The surface that the nanobody covers on its target, a toxin from Cyanobacteriota, runs from an acidic loop, across exposed strands and a patch rich in aromatic residues, to a helical stretch near the C-terminus. None of these binders has been made or assayed: structures and outcomes alike are computed.

Target sequence: MNFEWDEQKNELNISKHGFDFADAYRVFQLPIAVELDERNDYGEDRWIGIGLLDGRIVVIVYTEPDDKTIRIISLRKALTHERKRYEQYLKNRLV

Starting nanobody: QVQLVESGGGLVQPGGSLRLSCAASGFRLSSYALNWVRQPPGKGLEWVSGIRPIFGVTTYADSVEGRFTIIRDNDKKMVYLQMTSLKTEDTAVYYCARETVNLYSDDFLVYDVEGQGTQVTVSS

Modelled complex:
């Protein structure tokens, strides 16, 4: 599995959110709740995930250019509602 | 069109083994969390095992851990459940399910159960 990103977008993400896309692979090594965003505004399908990075609940936005590649778009701390959703996801596997 | 078709069930004695198969089509297997769920007679759905997206980390219900193994084959678009040391309480219809999560709506977590399931009966 290969991870890629736009370096300028990563620099902006570090400045704005304090997260480096180089660490994003670790989010996928732990429980992650993922949703496919099929909205037409992007011209490509995007995934939104809520997971864990270094003990923090984070939101990750990514695409899948091919079967072996994950392209990172955004990585930020989860908002309160998003954190509650992730905690619910971990607690209730059959709801 | 998303499809999940289960097979491999049957009648087996306690202590026996079975391997369930799930043929998937219409989506990339590695992109979604995939789960086995079961419905015992007269009861609701019970989660059995799951496999996480991307790296494929596996998880198990306490009742099956050490006895069941979930396997994903991305190239063949197959998910398996290898069951060993079967008990009478494992008797159920088993379904392969794709996990659908709606992070920002009231319908938060939905299992896409598309097939008829496969019956496993563990009886003396």
């Amino acid at each position: 599995m290969n991870f890629e990103w736009d370096e300028q977008k990563n620099e902006l993400n570090i400045s704005k959110h304090g997260f480096d896309f180089a660490d994003a692979y670790r989010v996928f090594q732990l429980p992650i709740a993922v949703e496919l965003d099929e909205r037409n505004d992007y011209g490509e399908d995007r995934w939104i995930g809520i997971g864990l990075l270094d003990g923090r609940i984070v939101v990750i936005v990514y695409t899948e250019p091919d079967d072996k590649t994950i392209r990172i778009i955004s990585l930020r701390k989860a908002l309160t509602h998003e954190r509650k959703r992730y905690e619910q996801y971990l607690k209730n596997r059959l709801v | 069109q998303v499809q999940l078709v289960e097979s491999g069930g049957g009648l087996v004695q306690p202590g026996g083994s079975l391997r369930l198969s799930c043929a998937a089509s219409g989506f990339r297997l590695s992109s979604y969390a995939l789960n086995w769920v079961r419905q015992p007679p007269g009861k609701g759905l019970e989660w059995v095992s799951g496999i996480r997206p991307i790296f494929g980390v596996t998880t198990y219900a306490d009742s099956v851990e050490g006895r069941f193994t979930i396997i994903r084959d991305n190239d063949k678009k197959m998910v398996y459940l290898q069951m060993t040391s079967l008990k009478t309480e494992d008797t159920a219809v088993y379904y392969c399910a794709r996990e659908t999560v709606n992070l920002y709506s009231d319908d938060f977590l939905v299992y896409d159960v598309e097939g008829q399931g496969t019956q496993v009966t563990v009886s003396s």

Residues are numbered sequentially along each chain, without an antibody scheme. Each round edits the working design, the best so far, and is compared with it. Only variants that rank better are carried forward.

## Round 1: Y104W and S105A

With Y104W and S105A in CDR3, the nanobody ranks better and becomes the working design. Binder Tyr104 lies against target His81 and Glu82, hydrogen bonding to the latter; tryptophan gives up that bond but also reaches target Arg85. Binder Ala105 only grazes Arg85, where serine makes a backbone hydrogen bond. The broader ring may cover the helix better, though neither edit is tested alone.

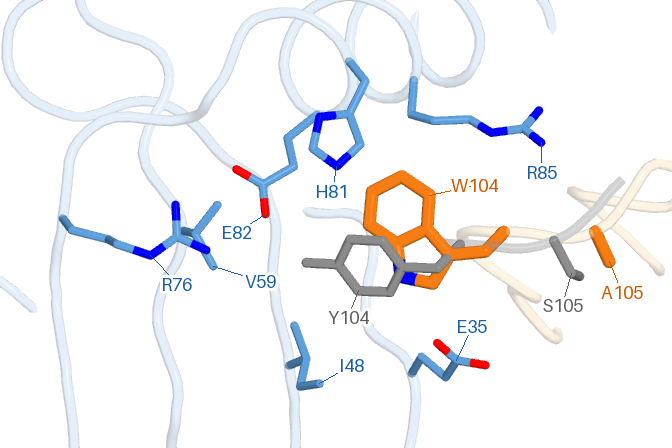
Y104W and S105A near target His81, Glu82 and Arg85, with old side chains gray, new ones orange and target residues blue. Throughout, dashed lines are the polar contacts of just the one model drawn; the text follows the consensus of the predictions, so the two can differ.

## Round 2: S31V and Y111F

Combining S31V with Y111F ranks far worse, and the variant cannot be placed reliably. In the working design, binder Ser31 hydrogen bonds to target Glu64, and binder Tyr111 to the backbone of target Leu94. Each edit removes a hydroxyl, so either bond could account for the loss.

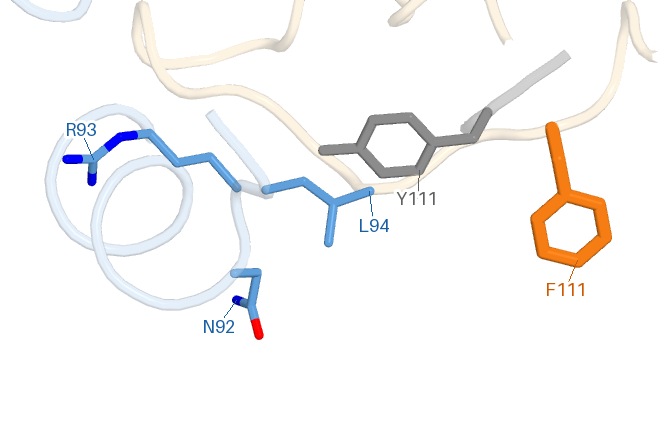
Y111F, superimposed on the earlier pose, beside target Asn92, Arg93 and Leu94.

## Round 3: S30T and V101L

The modelled interaction gets much weaker with S30T and V101L. Binder position 30 still just brushes the acidic loop, while Leu101 extends valine's contact with target Ala33 to Val34. Contacts with target Ile48, Leu94 and Val95 disappear elsewhere, suggesting that added bulk shifts the fit.

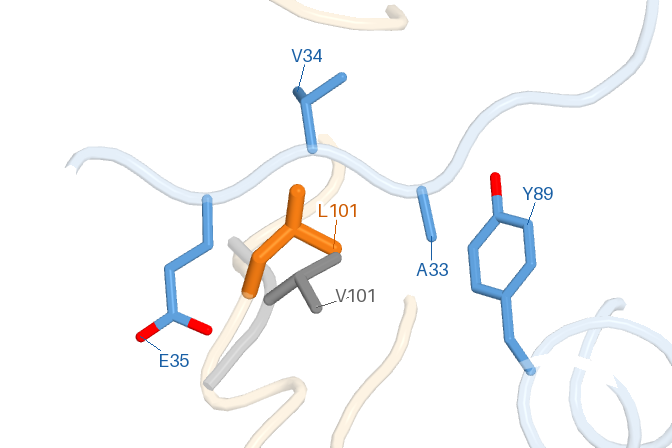
V101L beside target Ala33, Val34 and Glu35.

## Round 4: F108H and L109I

F108H and L109I together rank far worse, leaving the binding geometry uncertain. Binder Phe108 normally rests on target Arg85, Gln88 and Tyr89, and binder Leu109 on Tyr89 and Asn92. A smaller, polar ring and a differently branched neighbour may fit this helix face poorly.

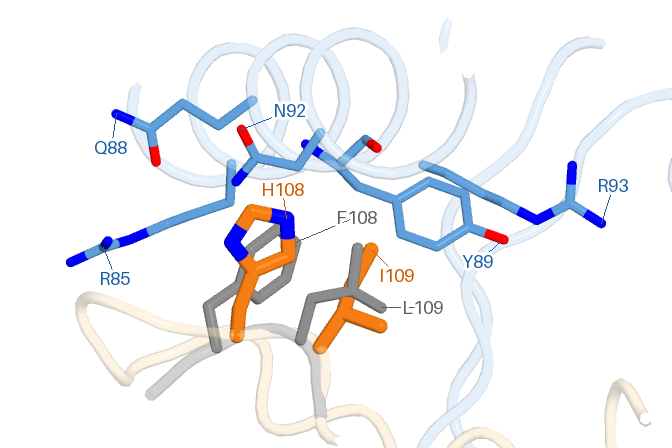
F108H and L109I against target Arg85, Gln88, Tyr89 and Asn92.

## Round 5: R28G and A105G

With R28G and A105G, the modelled interaction is far weaker, and no dependable pose emerges. Binder Arg28, in CDR1, forms salt bridges with target Glu64 and Asp67 that glycine cannot supply. Binder Ala105 makes little contact, but glycine at either site could also loosen a loop.

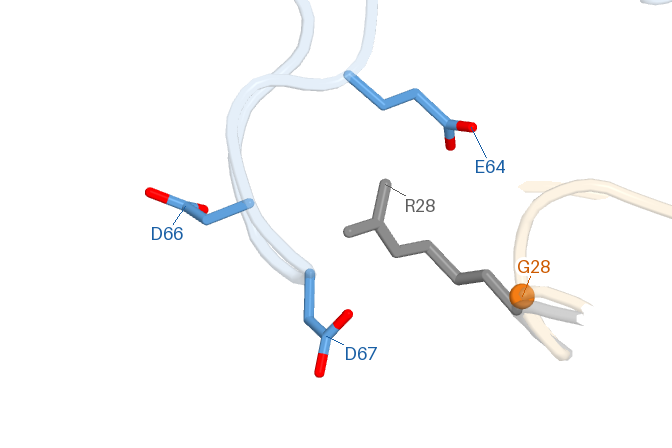
R28G, overlaid on the earlier pose, near target Glu64, Asp66 and Asp67.

## Round 6: P53Y and E99M

The variant carrying P53Y and E99M ranks far worse and has no settled placement. In the working design, binder Pro53 sits on target Ile32, and binder Glu99 hydrogen bonds to target Tyr89. Tyrosine may crowd the first site, and methionine is a poor acceptor for the second.

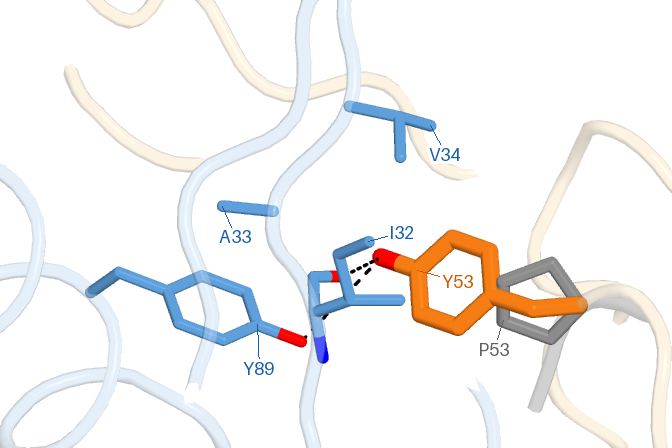
P53Y near target Ile32, Ala33 and Val34.

## Round 7: F108A

F108A alone makes the modelled interaction much weaker. Alanine hardly reaches target Arg85 and abandons Gln88 and Tyr89. Binder Trp104 also loses its packing on target His81, Glu82 and Arg85, so the phenyl ring appears both to cover the helix and to hold the neighbouring part of CDR3 in place.

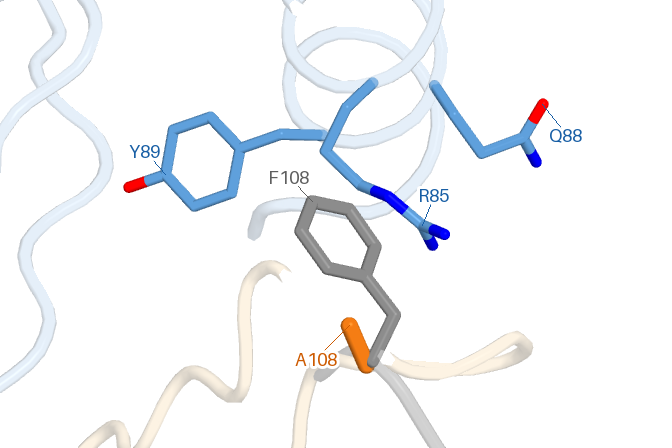
F108A facing target Arg85, Gln88 and Tyr89.

## Round 8: I51F and W104H

Pairing I51F with W104H ranks far worse, without a trustworthy pose. Histidine offers less surface than tryptophan to target His81, Glu82 and Arg85. Binder Ile51 scarcely meets target Val95, so any harm from phenylalanine may arise within the nanobody itself.

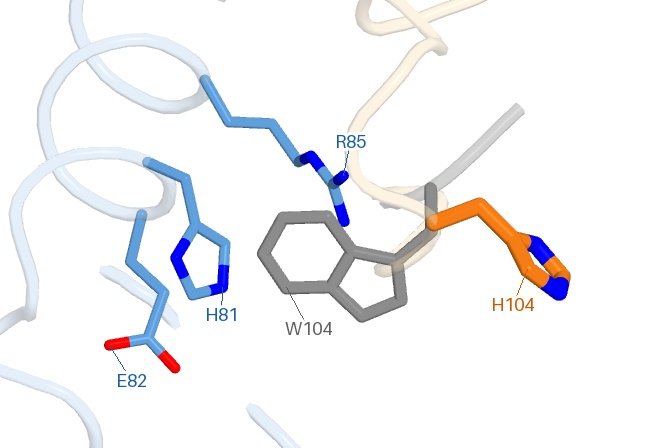
W104H beside target His81, Glu82 and Arg85.

## Round 9: I51K, T59M and E99L

I51K, T59M and E99L greatly weaken the modelled interaction and leave the complex ill defined. Binder Ile51 and Thr59 only skim target Val95, whereas leucine cannot replace the hydrogen bond from binder Glu99 to target Tyr89. That loss is one plausible cause; a charge at the formerly hydrophobic position 51 is another.

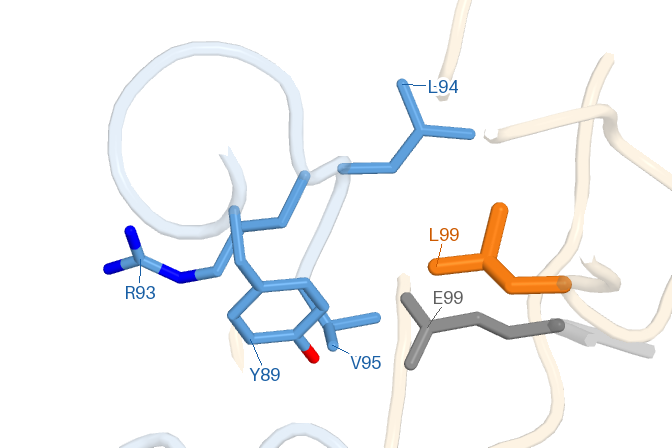
E99L, placed on the earlier pose, near target Tyr89, Arg93 and Leu94.

## Round 10: R28N, T59M and V101D

With R28N, T59M and V101D, the design ranks far worse and its orientation is unresolved. Asparagine lacks the charge that pairs with target Glu64 and Asp67, and aspartate brings a charge to a nonpolar contact with target Ala33. The share of T59M is unknown.

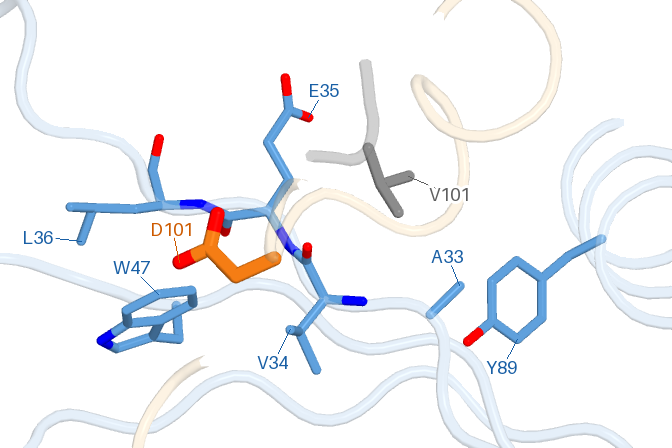
V101D, superimposed on the earlier pose, beside target Ala33, Val34 and Glu35.

## Round 11: R52E and W104D

The modelled interaction becomes far weaker with R52E and W104D, and no reliable complex results. Binder Arg52, in CDR2, lies close to target Arg93, so reversing its charge looks helpful in principle. However, aspartate at 104 removes the aromatic surface and could repel target Glu82, perhaps masking any benefit.

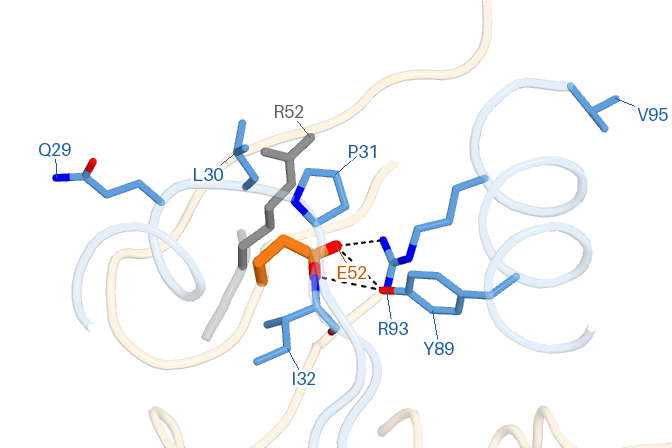
R52E among target Leu30, Pro31, Arg93 and Val95.

## Round 12: R52G

R52G ranks better and enters the working design. Glycine surrenders arginine's packing on target Leu30, Pro31 and Val95, but also removes the positive charge beside target Arg93. Binder Trp47, Pro53 and Val57 gain contacts with target Arg93, Val34 and Gln29, respectively, although binder Arg28 loses some of its hold on the acidic loop. Relief of repulsion or crowding probably lets CDR2 settle closer.

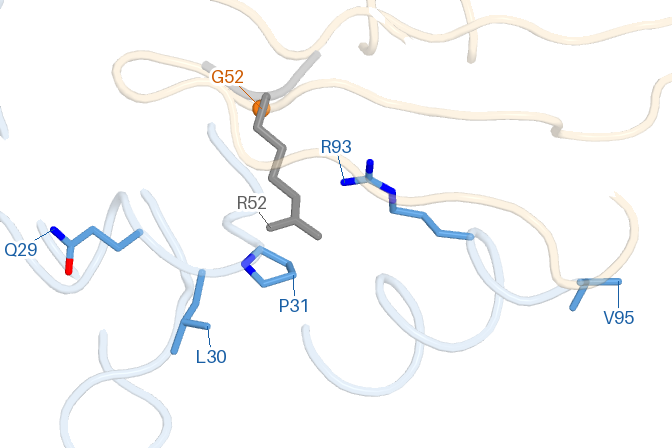
R52G near target Leu30, Pro31, Arg93 and Val95.

## Round 13: V57A and E99R

Together, V57A and E99R rank worse. Binder Ala57 keeps target Leu30 but loses Gln29 and Pro31. Binder Arg99 forfeits glutamate's hydrogen bond to target Tyr89 and merely grazes Tyr89, Asn92 and Arg93, possibly restoring repulsion there. New packing by binder Val101 and Phe108 does not compensate.

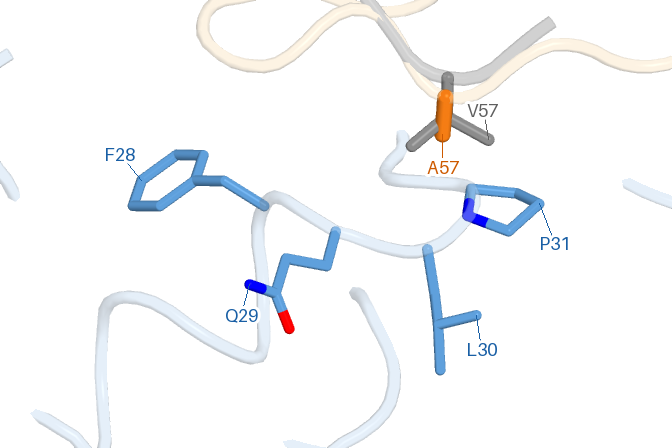
V57A beside target Gln29, Leu30 and Pro31.

## Round 14: G50Q

G50Q leaves the ranking essentially unchanged and is not kept. Binder Gly50 hardly meets target Arg93, whereas glutamine hydrogen bonds to target Tyr89. The bond may only repay the cost of ordering and desolvating a flexible polar side chain.

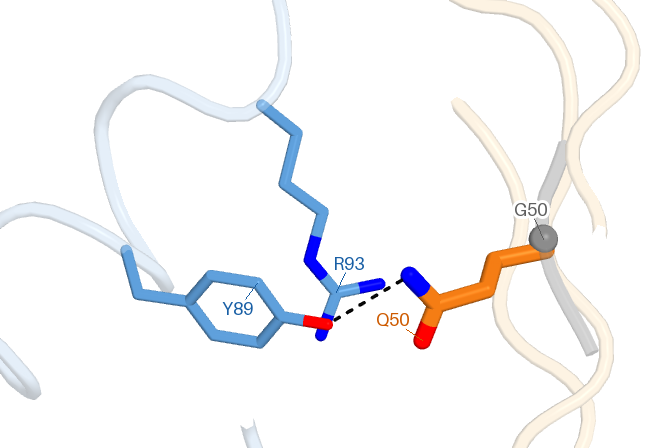
G50Q near target Tyr89 and Arg93.

## Round 15: A105V

The modelled interaction holds about level with A105V, so alanine stays. Both residues now make a backbone hydrogen bond with target Arg85, which needs no particular side chain. Gains elsewhere, including a salt bridge from binder Asp106 to Arg85, come with lost packing between binder Val101 and target Ala33.

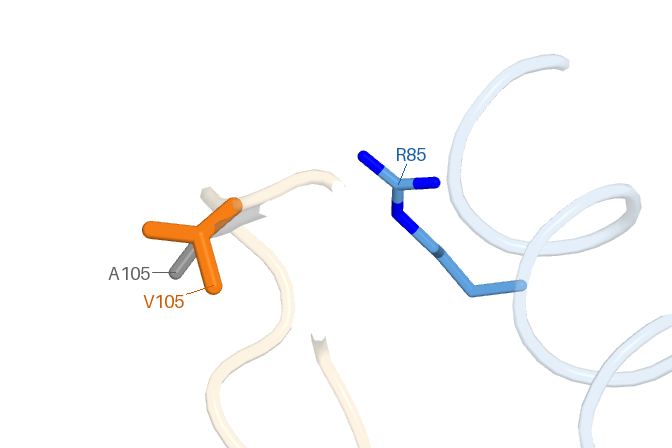
A105V next to target Arg85.

## Round 16: F55L, V57A and T100K

With F55L, V57A and T100K, the modelled interaction gets stronger, and all are retained. Binder Leu55 keeps phenylalanine's contacts with target Met1, Phe3, Tyr25 and Phe28, dropping Gln29. Binder Ala57 holds target Gln29 and Leu30, while binder Thr59 takes over Pro31. Binder Ile54 gains target Phe3, and binder Trp104 gains Arg85, though binder Val101 loses some strand packing. Position 100 has no lasting target contact before or after. Smaller side chains may seat CDR2 more snugly, but no single edit can be credited.

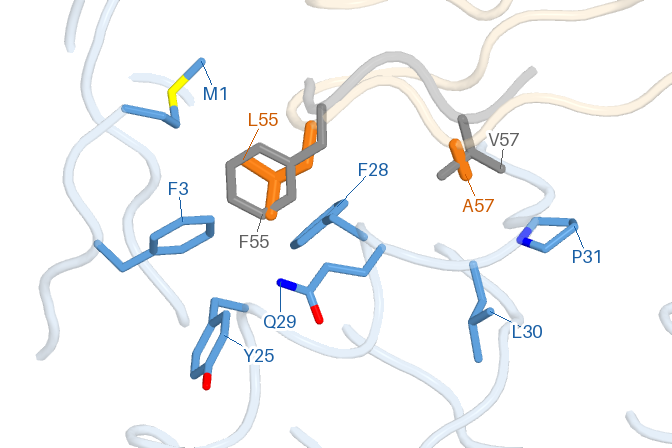
F55L and V57A against target Met1, Phe3, Tyr25, Phe28, Gln29 and Leu30.

The best design overall carries R52G, F55L, V57A, T100K, Y104W and S105A, and ranks far better than the start, with a confidently predicted interface.

Final sequence: QVQLVESGGGLVQPGGSLRLSCAASGFRLSSYALNWVRQPPGKGLEWVSGIGPILGATTYADSVEGRFTIIRDNDKKMVYLQMTSLKTEDTAVYYCAREKVNLWADDFLVYDVEGQGTQVTVSS

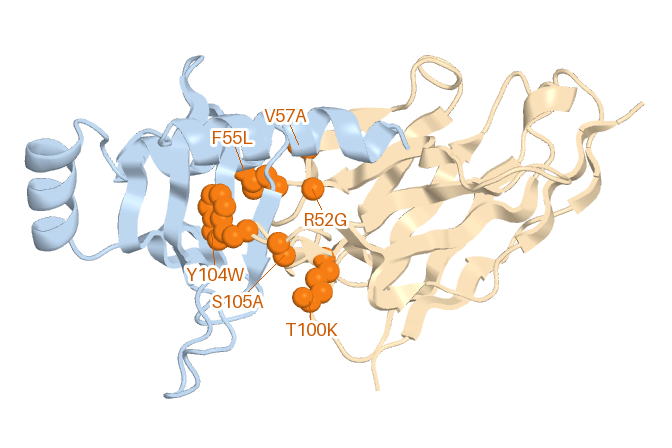
The final complex, with the target pale blue, the binder pale orange and side chains that differ from the start as orange spheres.

The predictions favor a binder that covers the target's C-terminal helical stretch with large aromatic side chains at 104 and 108, supported by Leu109; the evidence is most direct for Phe108. Nonpolar binder residues at 53 to 55 cover target Ile32 and the patch around Phe3 and Phe28, while binder Val101 and Leu103 lie on the strands. The favored polar pairings are binder Arg28 and Ser31 with the acidic loop, and binder Glu99 with target Tyr89, although these positions are only ever changed alongside others.

At binder position 52, the predictions prefer glycine to an arginine beside target Arg93, and they tolerate the single edits to glutamine at 50 and valine at 105. They disfavor variants that shrink the aromatics on the helix, strip away the polar pairings, or add bulk or charge at 101.